# Nanobody design against E. coli HybF

Target, hydrogenase maturation factor HybF from Escherichia coli O6:H1: MHELSLCQSAVEIIQRQAEQHDVKRVTAVWLEIGALSCVEESAVRFSFEIVCHGTVAQGCDLHIVYKPAQAWCWDCSQVVEIHQHDAQCPICHGERLRVDTGDSLIVKSIEVE

Starting nanobody (VHH): EVQLLESGGGEVQPGGSLRLSCAASGSVNYPYWDSWYRQAPGKQREWVSTITLEGSTEYAESVKGRFTISRDNAKNTLYLQMSSLRAEDTAVYYCARTIVFPDLGGFQITYWGQGTLVTVKP

A model of the two together, with the target as the first chain:
Amino acid sequence: MHELSLCQSAVEIIQRQAEQHDVKRVTAVWLEIGALSCVEESAVRFSFEIVCHGTVAQGCDLHIVYKPAQAWCWDCSQVVEIHQHDAQCPICHGERLRVDTGDSLIVKSIEVE
Amino acid sequence: EVQLLESGGGEVQPGGSLRLSCAASGSVNYPYWDSWYRQAPGKQREWVSTITLEGSTEYAESVKGRFTISRDNAKNTLYLQMSSLRAEDTAVYYCARTIVFPDLGGFQITYWGQGTLVTVKP
């Protein structure tokens, strides 16, 4: 499962940071997902819960935020933000956009006791 | 490791004043900001105020003009001066320090204190 692999990588980062900072319990995690990523939020929440079992983040509150994608508009010759595939340029309404399309799931922050 | 200890809570009459303190310990070699949050019974924890490393302050609308956040860098202590207290201000108040790691893509760790109870009696 793609979401499972992304969550495994995220929890490995959390565990490494917890070790480096002598953190014994992680009470909340904030994941940032690219708005154009091909992942399902419910699958991320399910996978994250499973991967957290037996770690310092077990039972934490999971918060997901979405990051707008950046696109180059060939008609305006500038960088614009888009929130979905097949978007038009928000400035000129042109459709010639170059968009980064890879999946993105990043641990943005954690809360600790 | 950062540790935070709040103090100064207690009972106060409506219209009264209290000053909360948050003693921070541990060294921090990264940028950070300090905040106060509060949690009333049966409600979600809500943001109250933030002071940045540079000393800029921001406040929740519900407390603007009544609360003042400050920090004494020599004592590594955060303060919240509360005045014109109302029954709605009754809550457990928490301080928090958020550390930012620019070399890790802006990853953040937020450390929480244990909280101090403020009760505004009717």

The site comprises a target strand, Val107 to Val112, along with the target's helix residues Ile13, Gln17 and His21 and loop residues Asp22 and Val23. The nanobody's CDR3 pairs with this strand through backbone hydrogen bonds. Numbering is sequential along each chain, and residues belong to the binder unless marked as the target's.

All structures here are computed, as is every verdict on binding; nothing is measured. Each variant is compared with the parent sequence, the best design up to that point.

## 1. L104Q and F107T

Together, the CDR3 mutations L104Q and F107T are predicted to weaken binding greatly. In the parent, Leu104 only grazes target Gln17, while Phe107 lies against target Gln17, Val107, Lys108, Ser109 and Ile110. The variant cannot be placed reliably. A small, polar threonine probably covers that surface poorly, though the two mutations are not separated here.

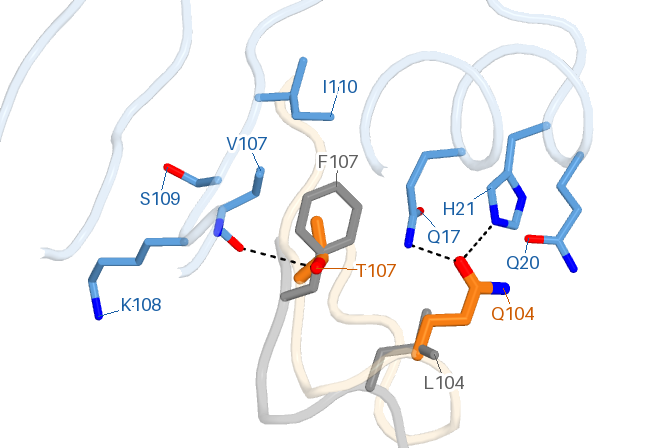
F107T and L104Q, with old side chains in gray, new ones in orange and target residues, including Gln17, Val107 and Ile110, in blue. These views use one predicted model apiece and draw its polar contacts as dashes; the text goes by what most predictions agree on, which may be fewer bonds.

## 2. G106Y and Y111H

G106Y and Y111H, both in CDR3, leave predicted binding about level, so the parent stays. Tyr106 brushes target Lys108 as glycine does, and His111 keeps the tyrosine's contact with target Val112, suggesting that either ring can serve here. Framework Glu1 trades its closeness to the like-charged target Asp22 for packing and a hydrogen bond with target Val23.

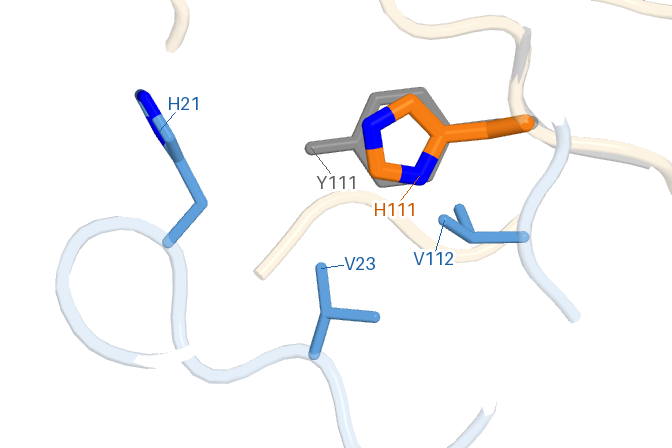
Y111H beside target His21, Val23 and Val112.

## 3. Q108Y and T110V

The variant with Q108Y and T110V underperforms in silico. These CDR3 positions make the strand pairing: the Gln108 backbone bonds to target Lys108 and Ile110, and the Thr110 backbone to target Ile110 and Val112. No dependable complex emerges for the variant. The original polar side chains may better suit their neighbors, target Ser109 and Glu111.

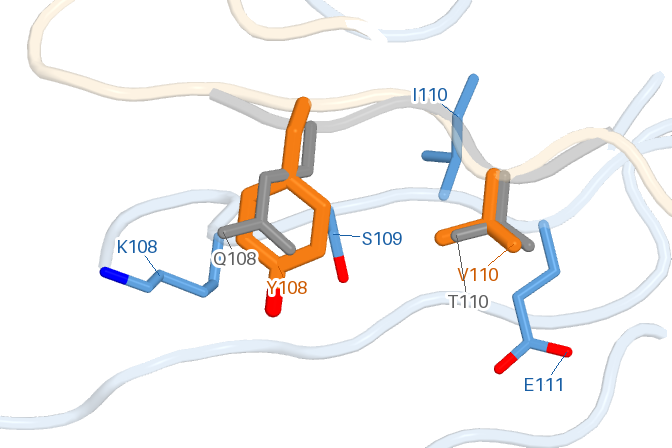
Q108Y and T110V along target Lys108 to Glu111.

## 4. I99V

I99V has essentially no predicted effect and is not kept. Neither side chain at this CDR3 position holds a contact with the target. Elsewhere, Phe107 loses touch with target Val107 at no evident cost.

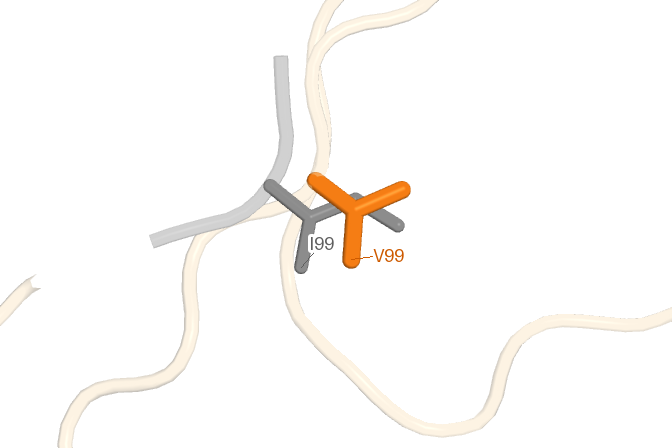
I99V, with no target residue near enough to show.

## 5. Y111W

Y111W gives a slight predicted gain and enters the parent sequence. Tryptophan rests on target Val112 as tyrosine does, and its larger ring may cover that nonpolar side chain better. Glu1 also no longer sits close to target Asp22.

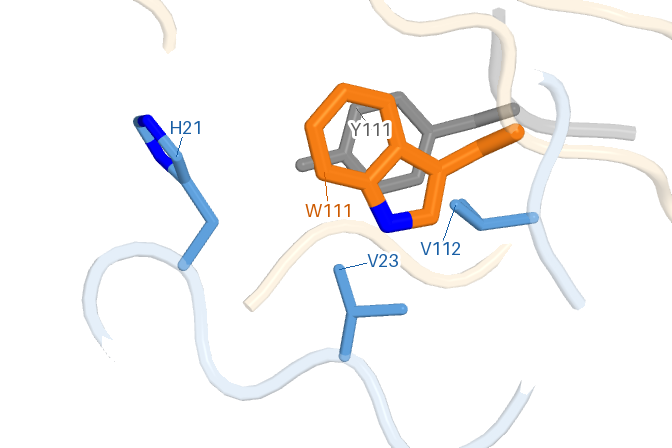
Y111W near target His21, Val23 and Val112.

## 6. I99V and F107M

With I99V and F107M, the design is predicted to bind more tightly and becomes the parent. Position 99 remains off the interface. Met107 retains the phenylalanine's contacts with target Gln17, Val107 and Ile110 but not Lys108 and Ser109, while Trp111 replaces Ile109 against target His21. Flexible, nonpolar methionine plausibly fits between helix and strand, but this comparison cannot credit either mutation alone.

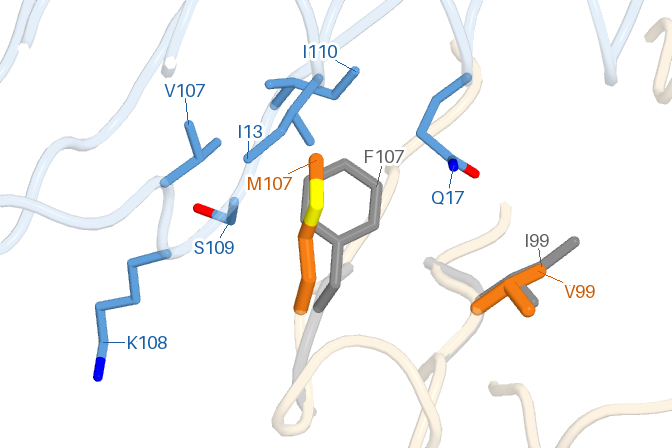
F107M and I99V, with target Ile13, Gln17 and Val107 to Ile110.

## 7. T110V and W111M

T110V with W111M brings a large predicted loss. Val110 preserves the backbone bonds but offers target Glu111 no hydroxyl. Met111 still meets target Val112, yet loses the tryptophan's contact with target His21. Framework Trp112 also loses a backbone bond to target Val112, and a new contact between Met107 and target Ile13 does not compensate. Either mutation could be loosening this end of the pairing.

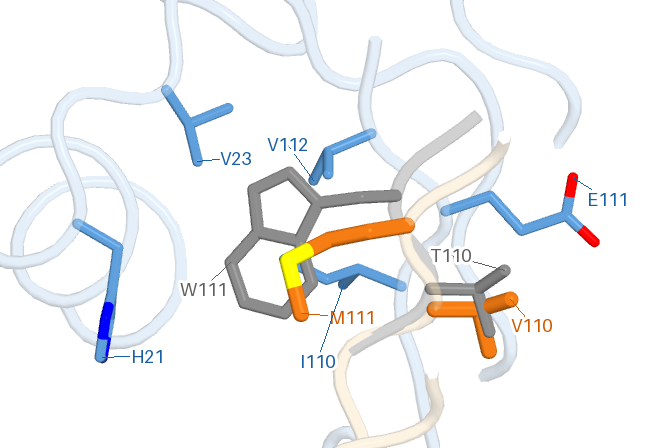
T110V and W111M with target His21, Val23 and Ile110 to Val112.

## 8. V28S and M107N

The predicted effect of V28S with M107N is strongly negative. Val28, in CDR1, has no stable target contact in the parent, whereas Met107 sits against target Gln17, Val107 and Ile110. The variant has no convincing bound arrangement, possibly because a polar amide is a poor partner for valine and isoleucine.

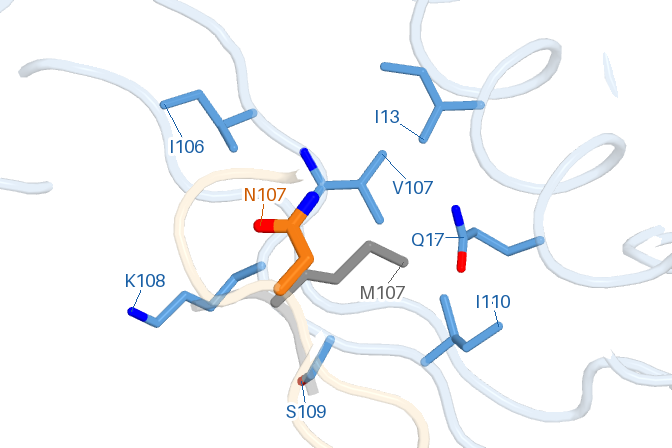
M107N among target Ile13, Gln17 and Ile106 to Ile110.

## 9. M107F

The reversion M107F is roughly neutral in silico, so methionine stays. Phenylalanine regains target Lys108 and Ser109, and Ile109 returns to target His21. Meanwhile, Leu104 loses its packing against target Gln17, as does Trp112 against target Glu111. Both hydrophobic residues appear acceptable, so the gain in variant 6 cannot simply be assigned to methionine.

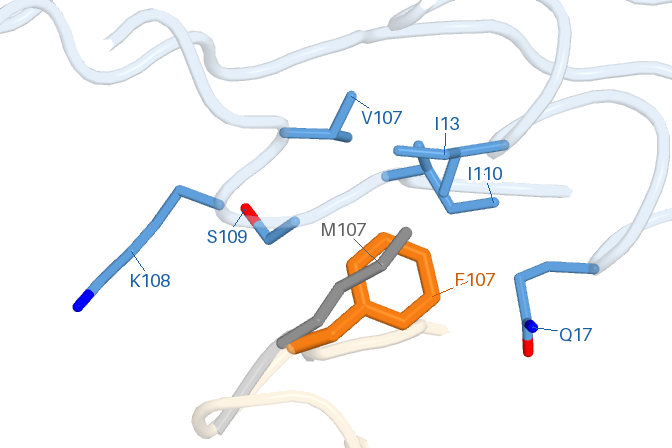
M107F facing target Ile13, Gln17 and Val107 to Ile110.

## 10. W111Y

Another reversion, W111Y, is predicted to weaken binding sharply. Trp111 now spans target His21 and Val112, and with tyrosine the complex is not reliably modelled. The effect is much larger than in variant 5, perhaps because the parent has come to depend on tryptophan reaching the helix.

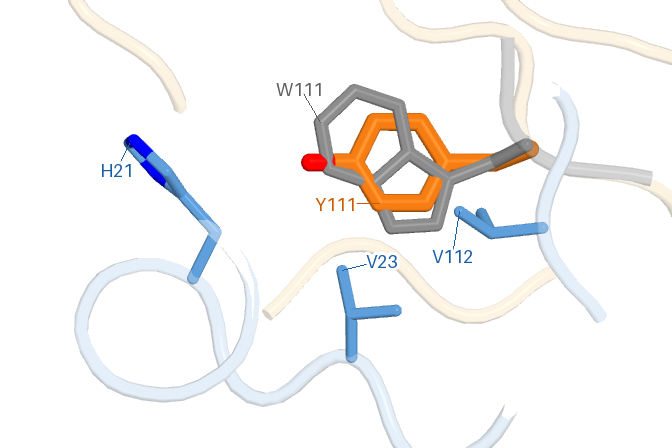
W111Y next to target His21, Val23 and Val112.

## 11. Y30G and T52S

Combining Y30G in CDR1 with T52S in CDR2 slightly outperforms the parent in silico, and both are carried forward. Neither position steadily touches the target before or after. Framework Arg45 gains a salt bridge to target Glu111, which may help, but the contacts do not explain how it arises.

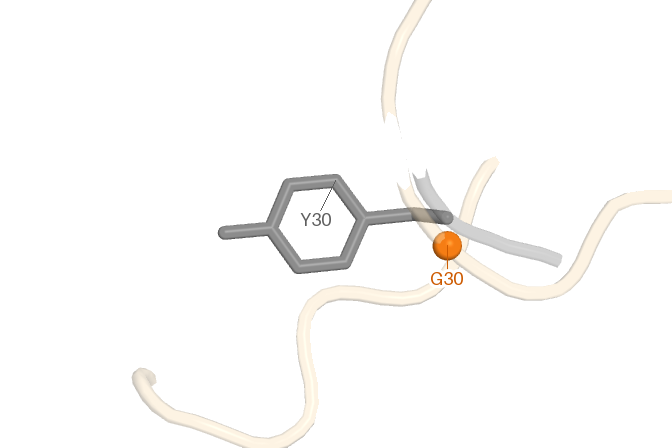
Y30G, with no target residue within drawing range.

## 12. L104Q

L104Q alone leaves predicted binding about the same and is not adopted. Leucine leans on target Gln17, whereas glutamine only skims it, and the Arg45 salt bridge disappears. Neither contact seems essential, which makes F107T the likelier cause of the loss in variant 1.

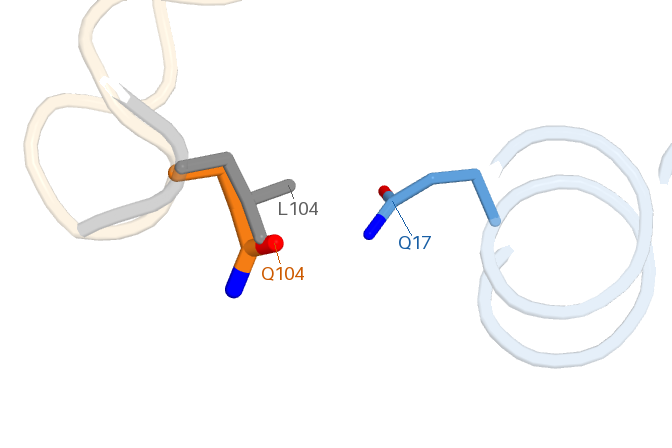
L104Q beside target Gln17.

## 13. W111S

The W111S variant is predicted to bind far more weakly. The parent's ring touches target His21 and Val112, while the variant finds no trustworthy placement. Serine is presumably too small and polar to bridge them.

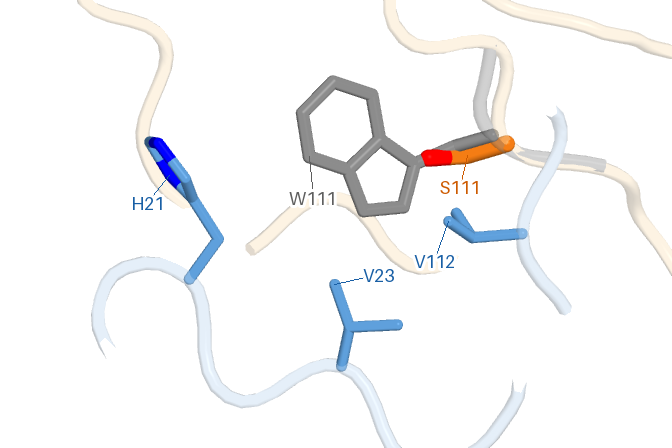
W111S with target His21, Val23 and Val112.

## 14. M107D

M107D causes a large predicted loss. Met107 lies on target Val107 and Ile110, and with aspartate the binding mode becomes uncertain. Placing a charge against these nonpolar residues probably costs both hydration and hydrophobic packing.

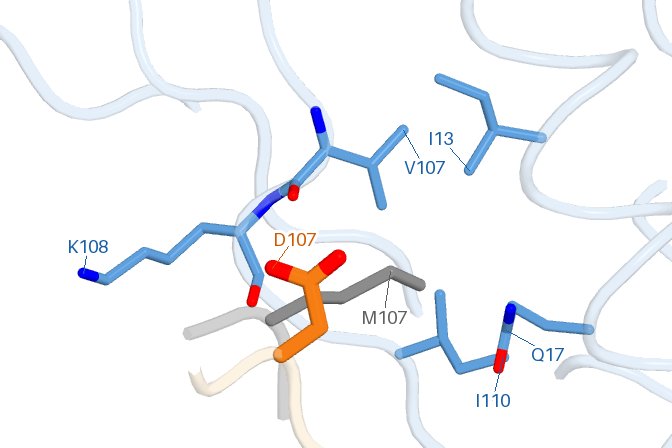
M107D near target Ile13, Gln17, Val107, Lys108 and Ile110.

## 15. Q108H and I109L

The CDR3 pair Q108H and I109L underperforms by a wide margin in silico. His108 keeps the backbone bonds but loses target Ser109. Leu109 retains target Ile110 and Val112 and adds target His21. Thr110 and Arg45 lose their contacts with target Glu111, and Glu1 its packing with target Asp22. The side chains may fit the strand less well, though neither mutation is isolated.

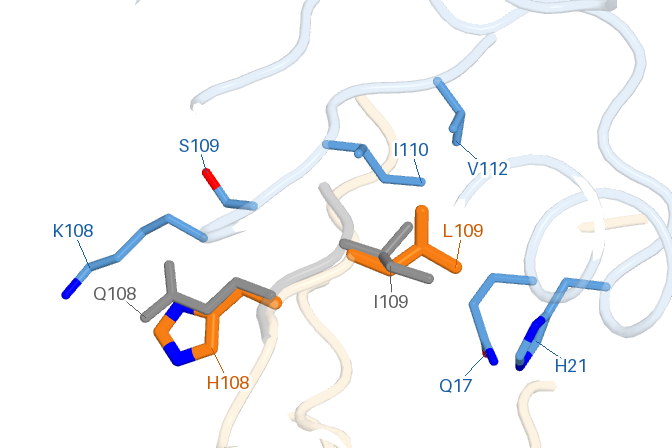
I109L and Q108H with target residues including His21, Ser109, Ile110 and Val112.

## 16. L104Y and Q108Y

For L104Y with Q108Y, the predicted effect is strongly negative. Tyr104 exchanges target Gln17 for contact with target Ile13 and a hydrogen bond to target Arg16. Tyr108 keeps the glutamine's contacts, and Trp111 gains target Val23. However, the Arg45 salt bridge and the Trp112 backbone bond to target Val112 are lost. The added bulk may shift CDR3 enough to fray the pairing.

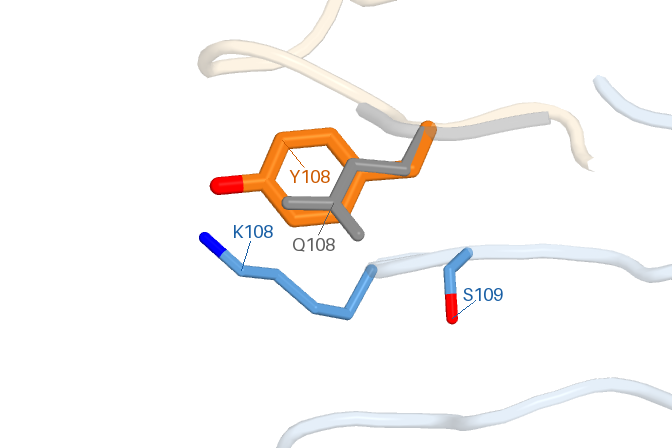
Q108Y opposite target Lys108 and Ser109.

## 17. M107W and Q108L

M107W with Q108L is predicted to weaken binding severely. In the parent, Met107 contacts target Val107 and Ile110, and Gln108 lies against target Ser109; the variant yields no reliable complex. Tryptophan may be too bulky for this spot, or leucine may suit the polar neighbor poorly.

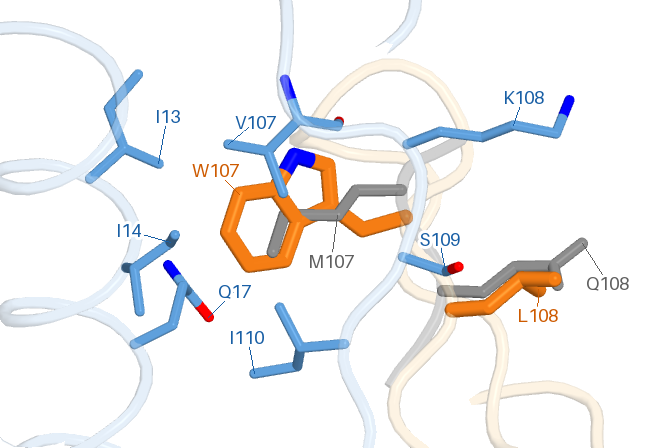
M107W and Q108L with target Ile13, Ile14, Gln17 and Val107 to Ile110.

## Final design

The best design is variant 11: EVQLLESGGGEVQPGGSLRLSCAASGSVNGPYWDSWYRQAPGKQREWVSTISLEGSTEYAESVKGRFTISRDNAKNTLYLQMSSLRAEDTAVYYCARTVVFPDLGGMQITWWGQGTLVTVKP

It carries Y30G, T52S, I99V, F107M and Y111W and far outperforms the starting nanobody in silico. Confidence in its modelled interface is moderate.

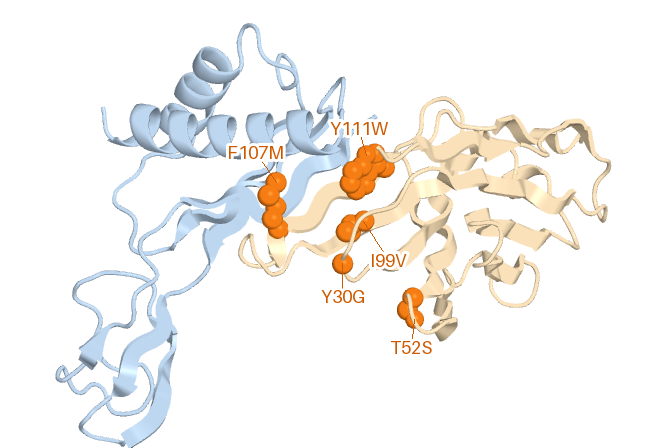
The final complex, with the target in pale blue, the binder in pale orange and side chains that differ from the start as orange spheres.

## What the target wants

The predictions favor a binder that pairs with the target strand through the backbones of Gln108, Thr110 and Trp112, with hydrophobic side chains in between. Position 107 does best with methionine or phenylalanine against target Val107 and Ile110. Ile109 covers target Ile110 and Val112, and position 111 favors tryptophan, which reaches target His21 and Val112. On the polar side, glutamine at 108 and threonine at 110 meet target Ser109 and Glu111, the latter also engaged by Trp112 and Arg45.

The predictions argue against small polar or charged residues at 107, and against replacing Trp111 once it bridges helix and strand. Every variant altering 108, 109 or 110 fares worse, although each carries two mutations. Position 104 tolerates glutamine, and extra contacts do not by themselves improve predicted binding.